Biochemist: The target is a PemK/MazF family toxin from Thermoplasmata, the toxin half of a type II toxin-antitoxin system. The binder is a nanobody, and both chains are numbered straight along the sequences shown, not by an antibody scheme.
Target: MIIENLQIWSADVWFEEGTQSKPRPVIVVDSVSYSILQLTSKTEREGYVIKDWEKAGLRKPSVIRTDRLVILRESDFKDYVGTLTERDVEGFLTYLRSNPPYH
Starting nanobody: QVQLQESGGGLVQAGGSLRLSCAASGSIFSIIEFGWYRQAPGKQRELVAVIFEKRTRYADSVKGRFTISRDNAKNTVYLQMDSLRPEDTAVYYCNALTLLRGPTQYWGQGTQVTVSS

In silico complex, binder last:
Amino acid sequence: MIIENLQIWSADVWFEEGTQSKPRPVIVVDSVSYSILQLTSKTEREGYVIKDWEKAGLRKPSVIRTDRLVILRESDFKDYVGTLTERDVEGFLTYLRSNPPYH
Amino acid sequence: QVQLQESGGGLVQAGGSLRLSCAASGSIFSIIEFGWYRQAPGKQRELVAVIFEKRTRYADSVKGRFTISRDNAKNTVYLQMDSLRPEDTAVYYCNALTLLRGPTQYWGQGTQVTVSS
């Protein structure tokens, strides 16, 4: 199983608030440490709104939450879901760079 | 915390080359993207180049002349600057983008590049 940066996986995330019986979609931001950000279908949440969510393999419009980095173990990753399109990769990285220092 | 240390700046003739280096230390495991920015006197700081893994992006004014690269083993990012012009004269700043507690950027102290005609 090869886990690479900017892939979307279904994974067990045990810091999740609320009760869920299924693994959650996550995006890999560092494949060496298994650092991830969670995705949510609550599109009012602060984060990067994925434009091409269906092409990325997601079932619903989704937001990448940028407020909470989680470090997983390799065994927490269950299923590959997909990969962001190029415009969403650029949009996501541009979103991250837009965090001005006075905030 | 991330600390960034730039080196390689200096005075060079137009048409010449310089290679900038930026060594990262501290909580480096959380760095996802490195960048080089520059600020000329009286101008706003502008993006020159960024690198995330193998993905690179350049300002139009430097495409084909500048190359950003990264050595993950040394946690160092480089900016190879070729065919330098007087308008490239600026203070060059290294930048690191981290996500540990939300998007956070760290900056180096800057290194002066001066290109004379």
């Amino acid at each position: 199983m090869i886990i690479e940066n900017l892939q979307i996986w279904s994974a067990d995330v045990w810091f999740e608030e609320g009760t869920q019986s299924k693994p959650r979609p996550v995006i890999v931001v560092d494949s060496v440490s298994y650092s991830i950000l969670q995705l949510t279908s609550k599109t009012e949440r602060e984060g990067y709104v994925i434009k091409d969510w269906e092409k990325a393999g997601l079932r619903k419009p989704s937001v990448i939450r940028t407020d909470r980095l989680v470090i997983l173990r390799e065994s927490d990753f269950k299923d590959y879901v997909g990969t962001l399109t190029e415009r969403d990769v650029e949009g996501f990285l541009t979103y991250l760079r837009s965090n001005p220092p006075y905030h | 915390q991330v600390q960034l240390q730039e080196s390689g700046g200096g005075l060079v003739q137009a048409g010449g080359s310089l290679r900038l280096s930026c060594a990262a230390s501290g909580s480096i495991f959380s760095i996802i993207e490195f960048g080089w920015y520059r600020q000329a006197p009286g101008k706003q700081r502008e993006l020159v180049a960024v690198i995330f893994e193998k993905r690179t992006r350049y300002a139009d004014s430097v495409k084909g002349r500048f190359t950003i690269s990264r050595d993950n083993a040394k946690n160092t990012v480089y900016l190879q600057m070729d065919s330098l012009r007087p308008e490239d004269t600026a203070v060059y700043y290294c930048n690191a983008l981290t996500l540990l507690r939300g998007p956070t950027q760290y900056w180096g102290q800057g290194t002066q590049v001066t290109v004379s005609s």
How does the starting design sit?

Structural biologist: All three of its loops touch the target. In CDR1, E33 forms a salt bridge with target R97. In CDR2, F52 lies against target N5, L6 and L93, E53 hydrogen-bonds to N5, and R55 pairs with E86 while covering V89. R57 sits near R97, a like charge. In CDR3, L97 and L99 both meet L96, with L99 also reaching V29; P103 rests on T66, L96 and N99, and Q105 hydrogen-bonds to the backbone of R97. Structures and outcomes alike are computed: a prediction model judges each variant's interface, and nothing here is measured.

Biochemist: Start with CDR3. L97 rests on target L96. What does L97F do?

Structural biologist: The variant is a far poorer predicted binder than the reference, which stays as it is. The model no longer settles on a placement for F97, so there are no new contacts to read. Phenylalanine is also greasy, so the likely problem is its larger size.

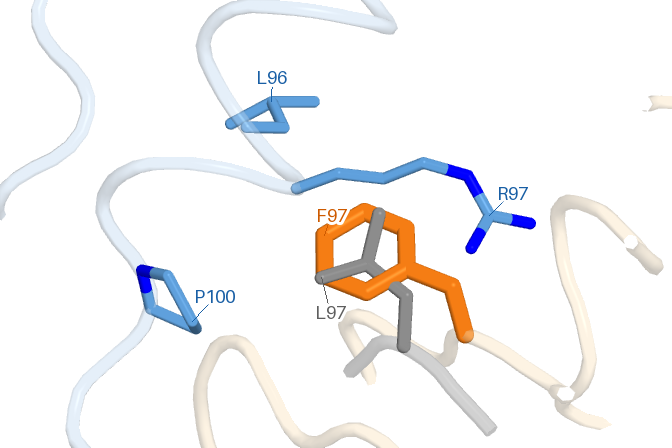
L97F in close-up, with the old side chain gray, the new one orange and target residues L96, R97 and P100 blue. Dashes in these pictures mark polar contacts in a single prediction; the text goes by what most predictions agree on, which may be fewer bonds.

Biochemist: In CDR1, I32 only grazes target V29 and L96. What about I32F?

Structural biologist: This one is a better predicted binder, and F32 is carried forward in the new reference. The new ring packs against V29, L93 and L96, while F52 gives up its contact with L93. A larger, aromatic side chain probably fills this greasy patch more fully than isoleucine does.

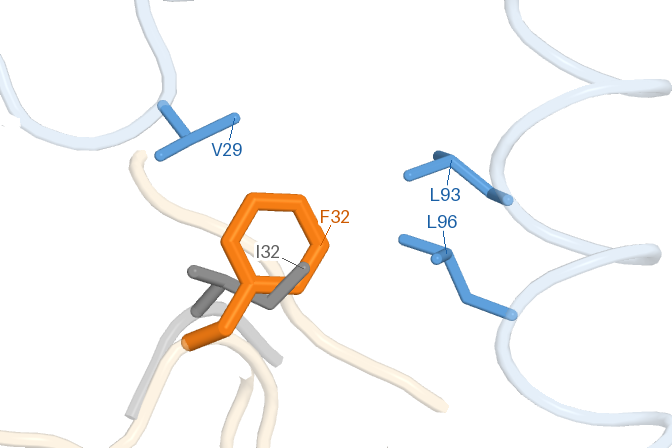
I32F beside target residues V29, L93 and L96.

Biochemist: G102, in CDR3, has only slight contact with target T66 and D67. An acidic neighbor might welcome a positive charge, so consider G102K.

Structural biologist: The prediction goes strongly against it: a far poorer binder than the reference, so G102 stays. K102 has no reliable placement, and no pairing with D67 can be claimed. A long side chain may simply be too much where glycine has none.

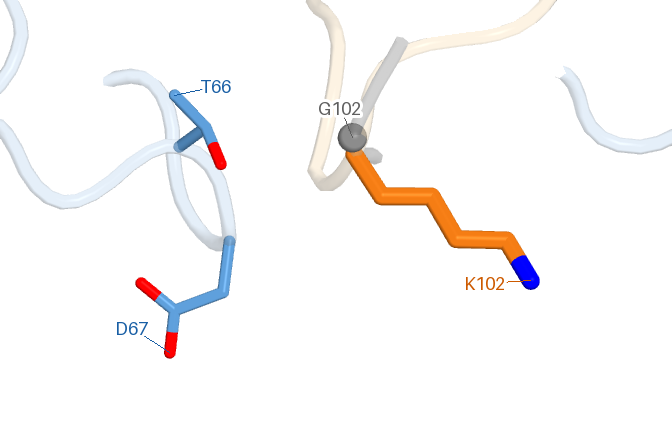
G102K near target residues T66 and D67.

Biochemist: Back to L97, still against L96. L97D is smaller than phenylalanine but charged. How does it fare?

Structural biologist: Much worse than the reference as a predicted binder, so leucine remains. The interface around D97 is not predicted with any confidence. Here the likely cause is polarity: aspartate puts a negative charge where leucine met a greasy neighbor.

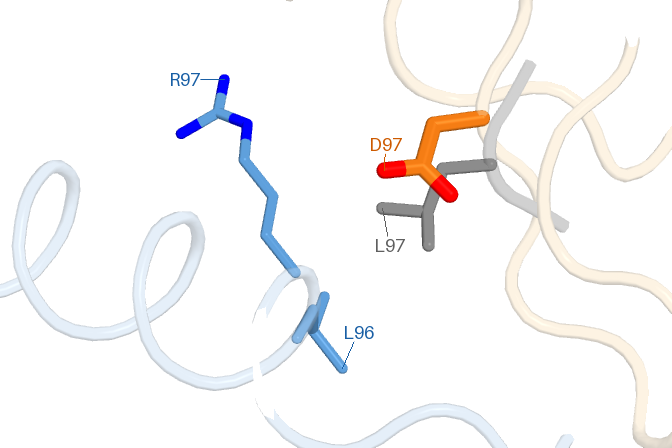
L97D with target residues L96 and R97.

Biochemist: And a much smaller change at G102, which barely meets T66 and D67: G102S?

Structural biologist: Even that variant is predicted to bind far less well than the reference, and glycine is kept. S102 cannot be placed dependably. Since serine is small and uncharged, the inference is that this spot tolerates little beyond glycine, whether for lack of room or because the loop needs glycine's flexibility.

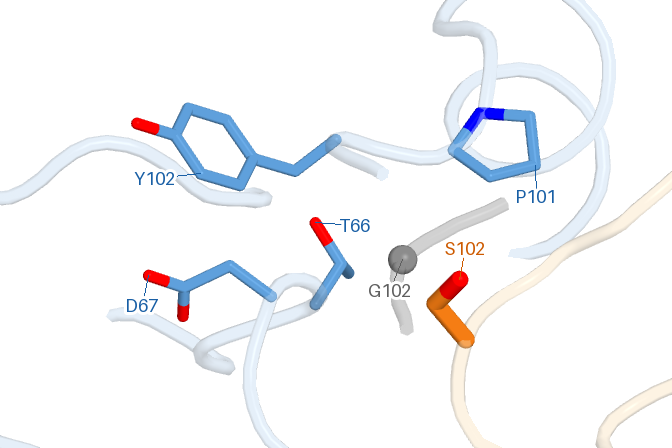
G102S with target residues T66, D67, P101 and Y102.

Biochemist: E33 in CDR1 holds the salt bridge with target R97. What if it becomes valine, E33V?

Structural biologist: The variant falls far behind the reference in predicted binding, so E33 stays. No trustworthy position emerges for V33. Valine has no charge to offer R97, and losing that pairing is the likely reason.

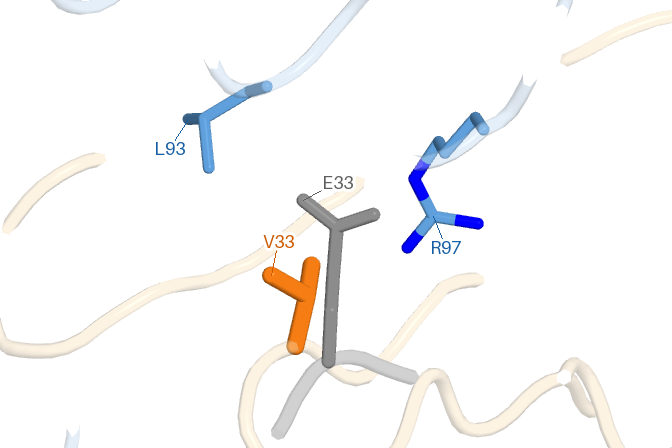
E33V with target residues L93 and R97.

Biochemist: R55 in CDR2 pairs with target E86 and lies over V89. R55K keeps the positive charge. Is that enough?

Structural biologist: Apparently not: it is a far poorer predicted binder, and the reference keeps arginine. K55 holds no lasting contact with the target, and V50 elsewhere in the binder loses its contact with R97. The charge is unchanged, so arginine's larger, flatter end group probably matters here.

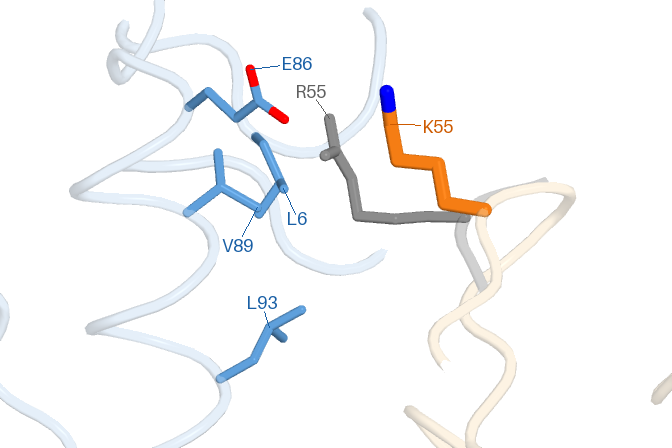
R55K with target residues L6, E86, V89 and L93.

Biochemist: Now a pair: E33L in CDR1 with L99Y in CDR3. E33 bridges to R97, and L99 packs against V29 and L96.

Structural biologist: Together they make a far poorer predicted binder, and neither is adopted. Neither new residue gets a dependable placement. L33, like V33 before it, cannot pair with R97, which may be enough to explain the loss; what L99Y contributes cannot be separated out.

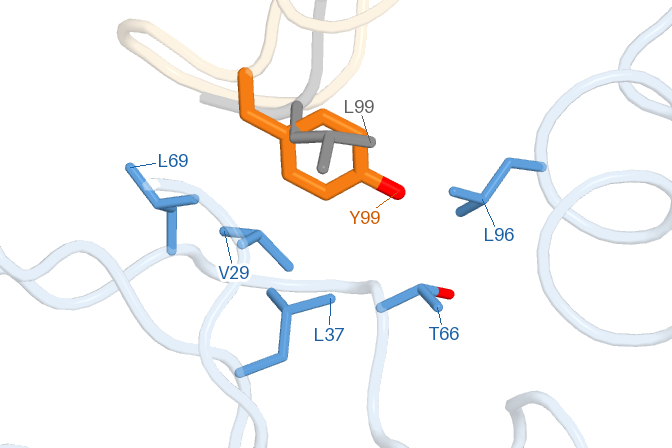
L99Y laid onto the earlier design's pose, near target residues V29, L37, T66, L69 and L96.

Biochemist: Another CDR3 pair is P103Y with Q105Y. P103 rests on T66, L96 and N99, and Q105 hydrogen-bonds to the backbone of R97.

Structural biologist: Predicted binding drops a long way below the reference, so both original residues stay. The model is unsure where either tyrosine goes. Two bulky rings replacing smaller side chains may crowd the site, but the pair doesn't show which change does the harm.

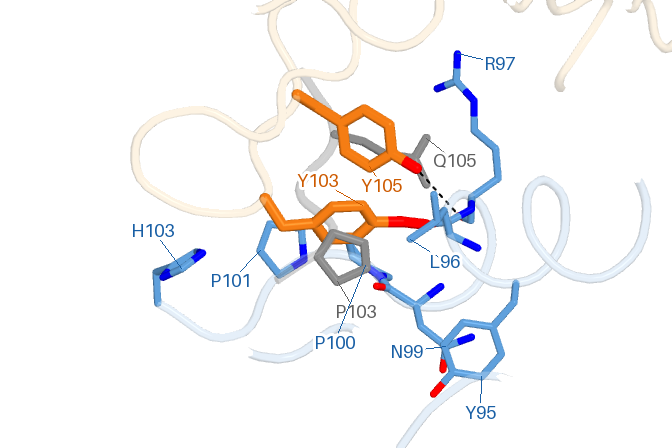
P103Y and Q105Y with target residues including Y95, L96, R97, N99 and P101.

Biochemist: S30 in CDR1 has no lasting contact with the target. What does S30L do?

Structural biologist: It is a better predicted binder than the reference, so L30 is carried forward alongside F32. Yet L30 makes no steady contact with the target either. The contacts do not explain the gain.

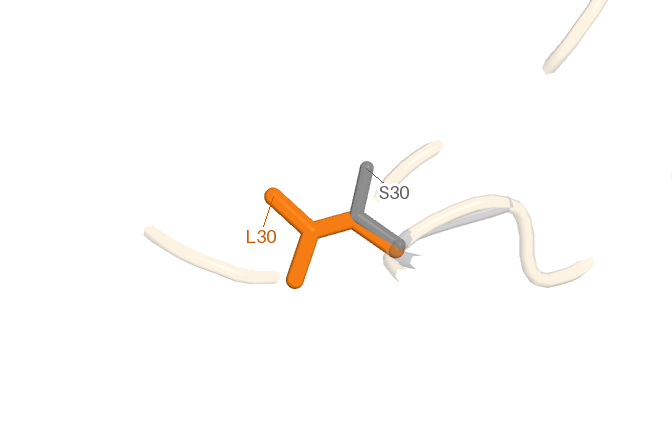
S30L in CDR1, with no target residue close enough to be drawn.

Biochemist: Next, E53S in CDR2 together with L100S in CDR3. E53 hydrogen-bonds to and packs against target N5, while L100 just brushes L69.

Structural biologist: The double variant is a better predicted binder, and both serines enter the reference. S53 keeps the hydrogen bond to N5 with a smaller, uncharged side chain, and S100 still only brushes L69. Elsewhere, F29 now packs on L69. Serine seems sufficient for N5, but the gain can't be assigned to either change.

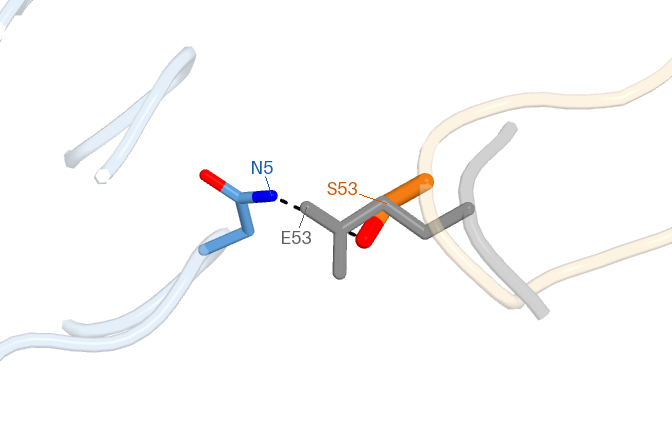
E53S with target residue N5.

Biochemist: Then R55H with G102R. In the reference, R55 still pairs with E86 and covers V89, and G102 still has only faint contact with T66 and D67.

Structural biologist: This variant is a far poorer predicted binder, despite several new contacts, so neither change is kept. H55 reaches L6 and V89 but loses the salt bridge with E86. R102 hydrogen-bonds to the backbone of P101 and packs on P101 and Y102. F52 regains L93, S53 packs on N5, and L99 trades L96 for L69. The lost charge pairing at E86 is a plausible cost, though the two changes can't be told apart.

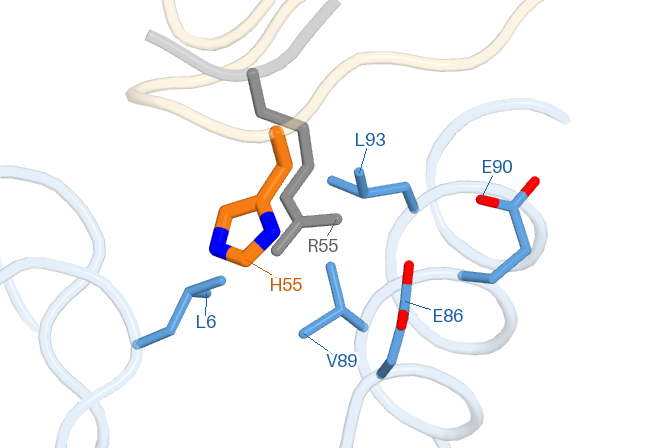
R55H with target residues L6, E86, V89, E90 and L93.

Biochemist: In the current reference L30 does lie against target D30. Does L30F improve on it?

Structural biologist: It comes out about level with the reference as a predicted binder, so L30 is retained. F30 touches D30, S35 and L69; F29 adds S33, and F52 adds L93. A bigger aromatic ring finds more neighbors here, but those extra contacts bring no clear predicted benefit.

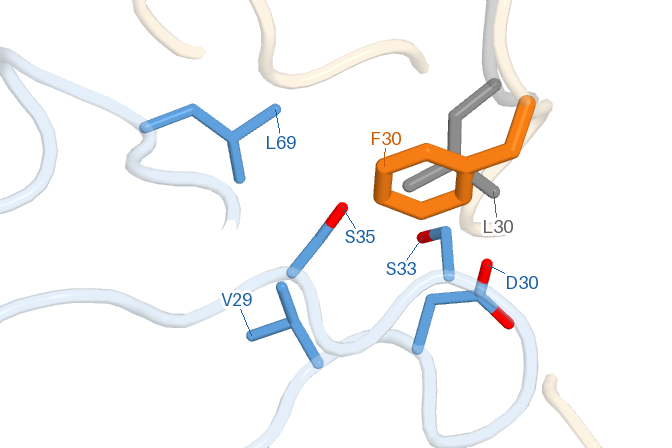
L30F with target residues V29, D30, S33, S35 and L69.

Biochemist: What about F32V with L97F? F32 packs on V29, L93 and L96, and L97 on L96.

Structural biologist: The pair is predicted to bind far more weakly than the reference, which keeps F32 and L97. Neither replacement settles into a reliable position. L97F is already harmful alone, in an earlier reference, so it may account for the loss here; the smaller V32 can't be judged separately.

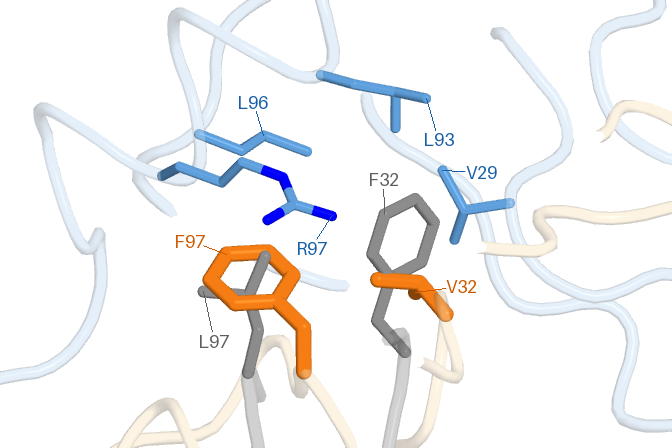
F32V and L97F with target residues V29, L93, L96 and R97.

Biochemist: R57 in CDR2 now forms a salt bridge with target E90, though it still sits near the like charge of R97. Consider R57Y with L97Y, where L97 packs on L96.

Structural biologist: That is another far poorer predicted binder, and the reference is unchanged. Neither tyrosine is placed with confidence. Y57 cannot replace arginine's charge opposite E90, and Y97 is bulkier than leucine; either could contribute, and the pair doesn't divide the blame.

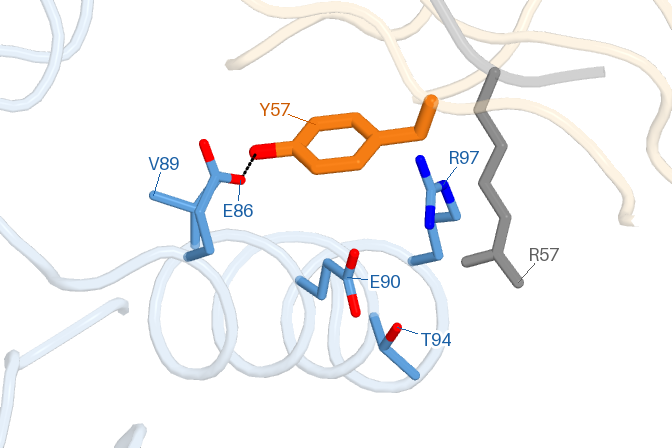
R57Y with target residues E86, V89, E90, T94 and R97.

Biochemist: And S53L with R55K? S53 hydrogen-bonds to N5, while R55 pairs with E86 and covers V89.

Structural biologist: The combination is a much poorer predicted binder than the reference, so S53 and R55 stay. No dependable contacts appear for either new residue. R55K already does badly alone, in an earlier reference; L53 also lacks a polar group for N5, but its own effect remains unknown.

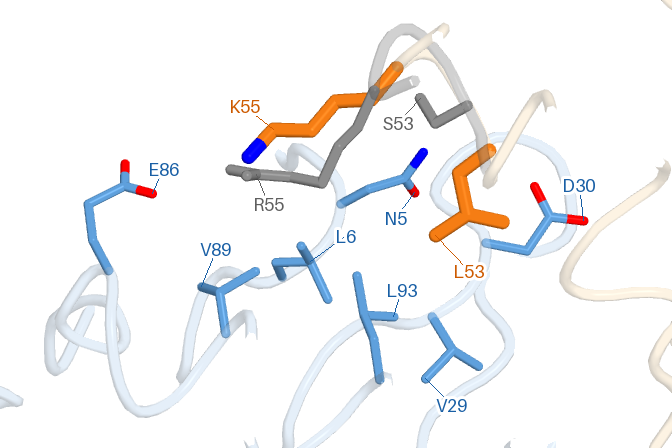
S53L and R55K with target residues including N5, L6, E86, V89 and L93.

Biochemist: Which design stands as the overall best, and how does it compare with the start?

Structural biologist: It is the reference carrying I32F, S30L, E53S and L100S, a far better predicted binder than the starting design, with a confidently predicted interface. Whether it really binds is unknown.
Best design: QVQLQESGGGLVQAGGSLRLSCAASGSIFLIFEFGWYRQAPGKQRELVAVIFSKRTRYADSVKGRFTISRDNAKNTVYLQMDSLRPEDTAVYYCNALTLSRGPTQYWGQGTQVTVSS

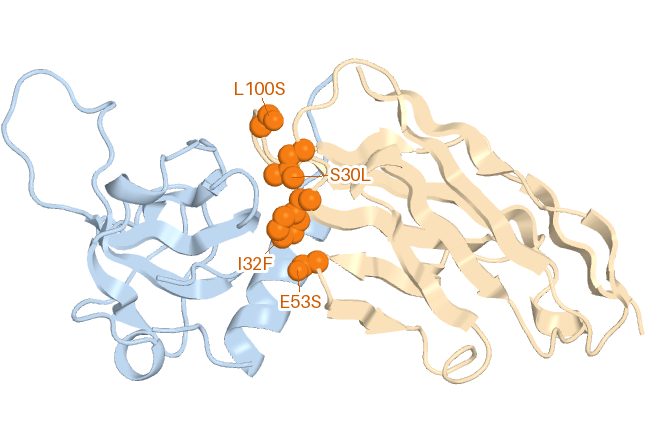
The whole final complex, with the target pale blue, the binder pale orange and the side chains that differ from the start shown as orange spheres.

Biochemist: So what does this target want from a binder?

Structural biologist: The predictions favor a greasy center flanked by well-placed charges. At 32, a large aromatic suits V29, L93 and L96: phenylalanine beats isoleucine, while valine is tried only alongside a harmful change. At 97, keep leucine against L96; phenylalanine and aspartate each fail alone, and tyrosine fails in a pair.

The charged positions are demanding. Keep glutamate at 33 for R97: valine fails alone, and leucine fails in a pair. Keep arginine at 55 for E86 and V89, since lysine fails alone despite its charge, and histidine fails in combination. R57 pairs with E90, but its replacement is tested only with L97Y, so its importance is less certain.

At 53, a small polar serine can serve N5, though its benefit is not separated from that of L100S. At 30, leucine is favored over serine for reasons the contacts leave open, and phenylalanine adds nothing clear. Keep glycine at 102: serine and lysine each fail alone, and arginine fails in a pair. L99, P103 and Q105 also contact the target and are best left alone for now, because their replacements are tested only in losing pairs. Above all, avoid bulk or charge at 97, any side chain at 102, and the loss of the charge pairings at 33 and 55.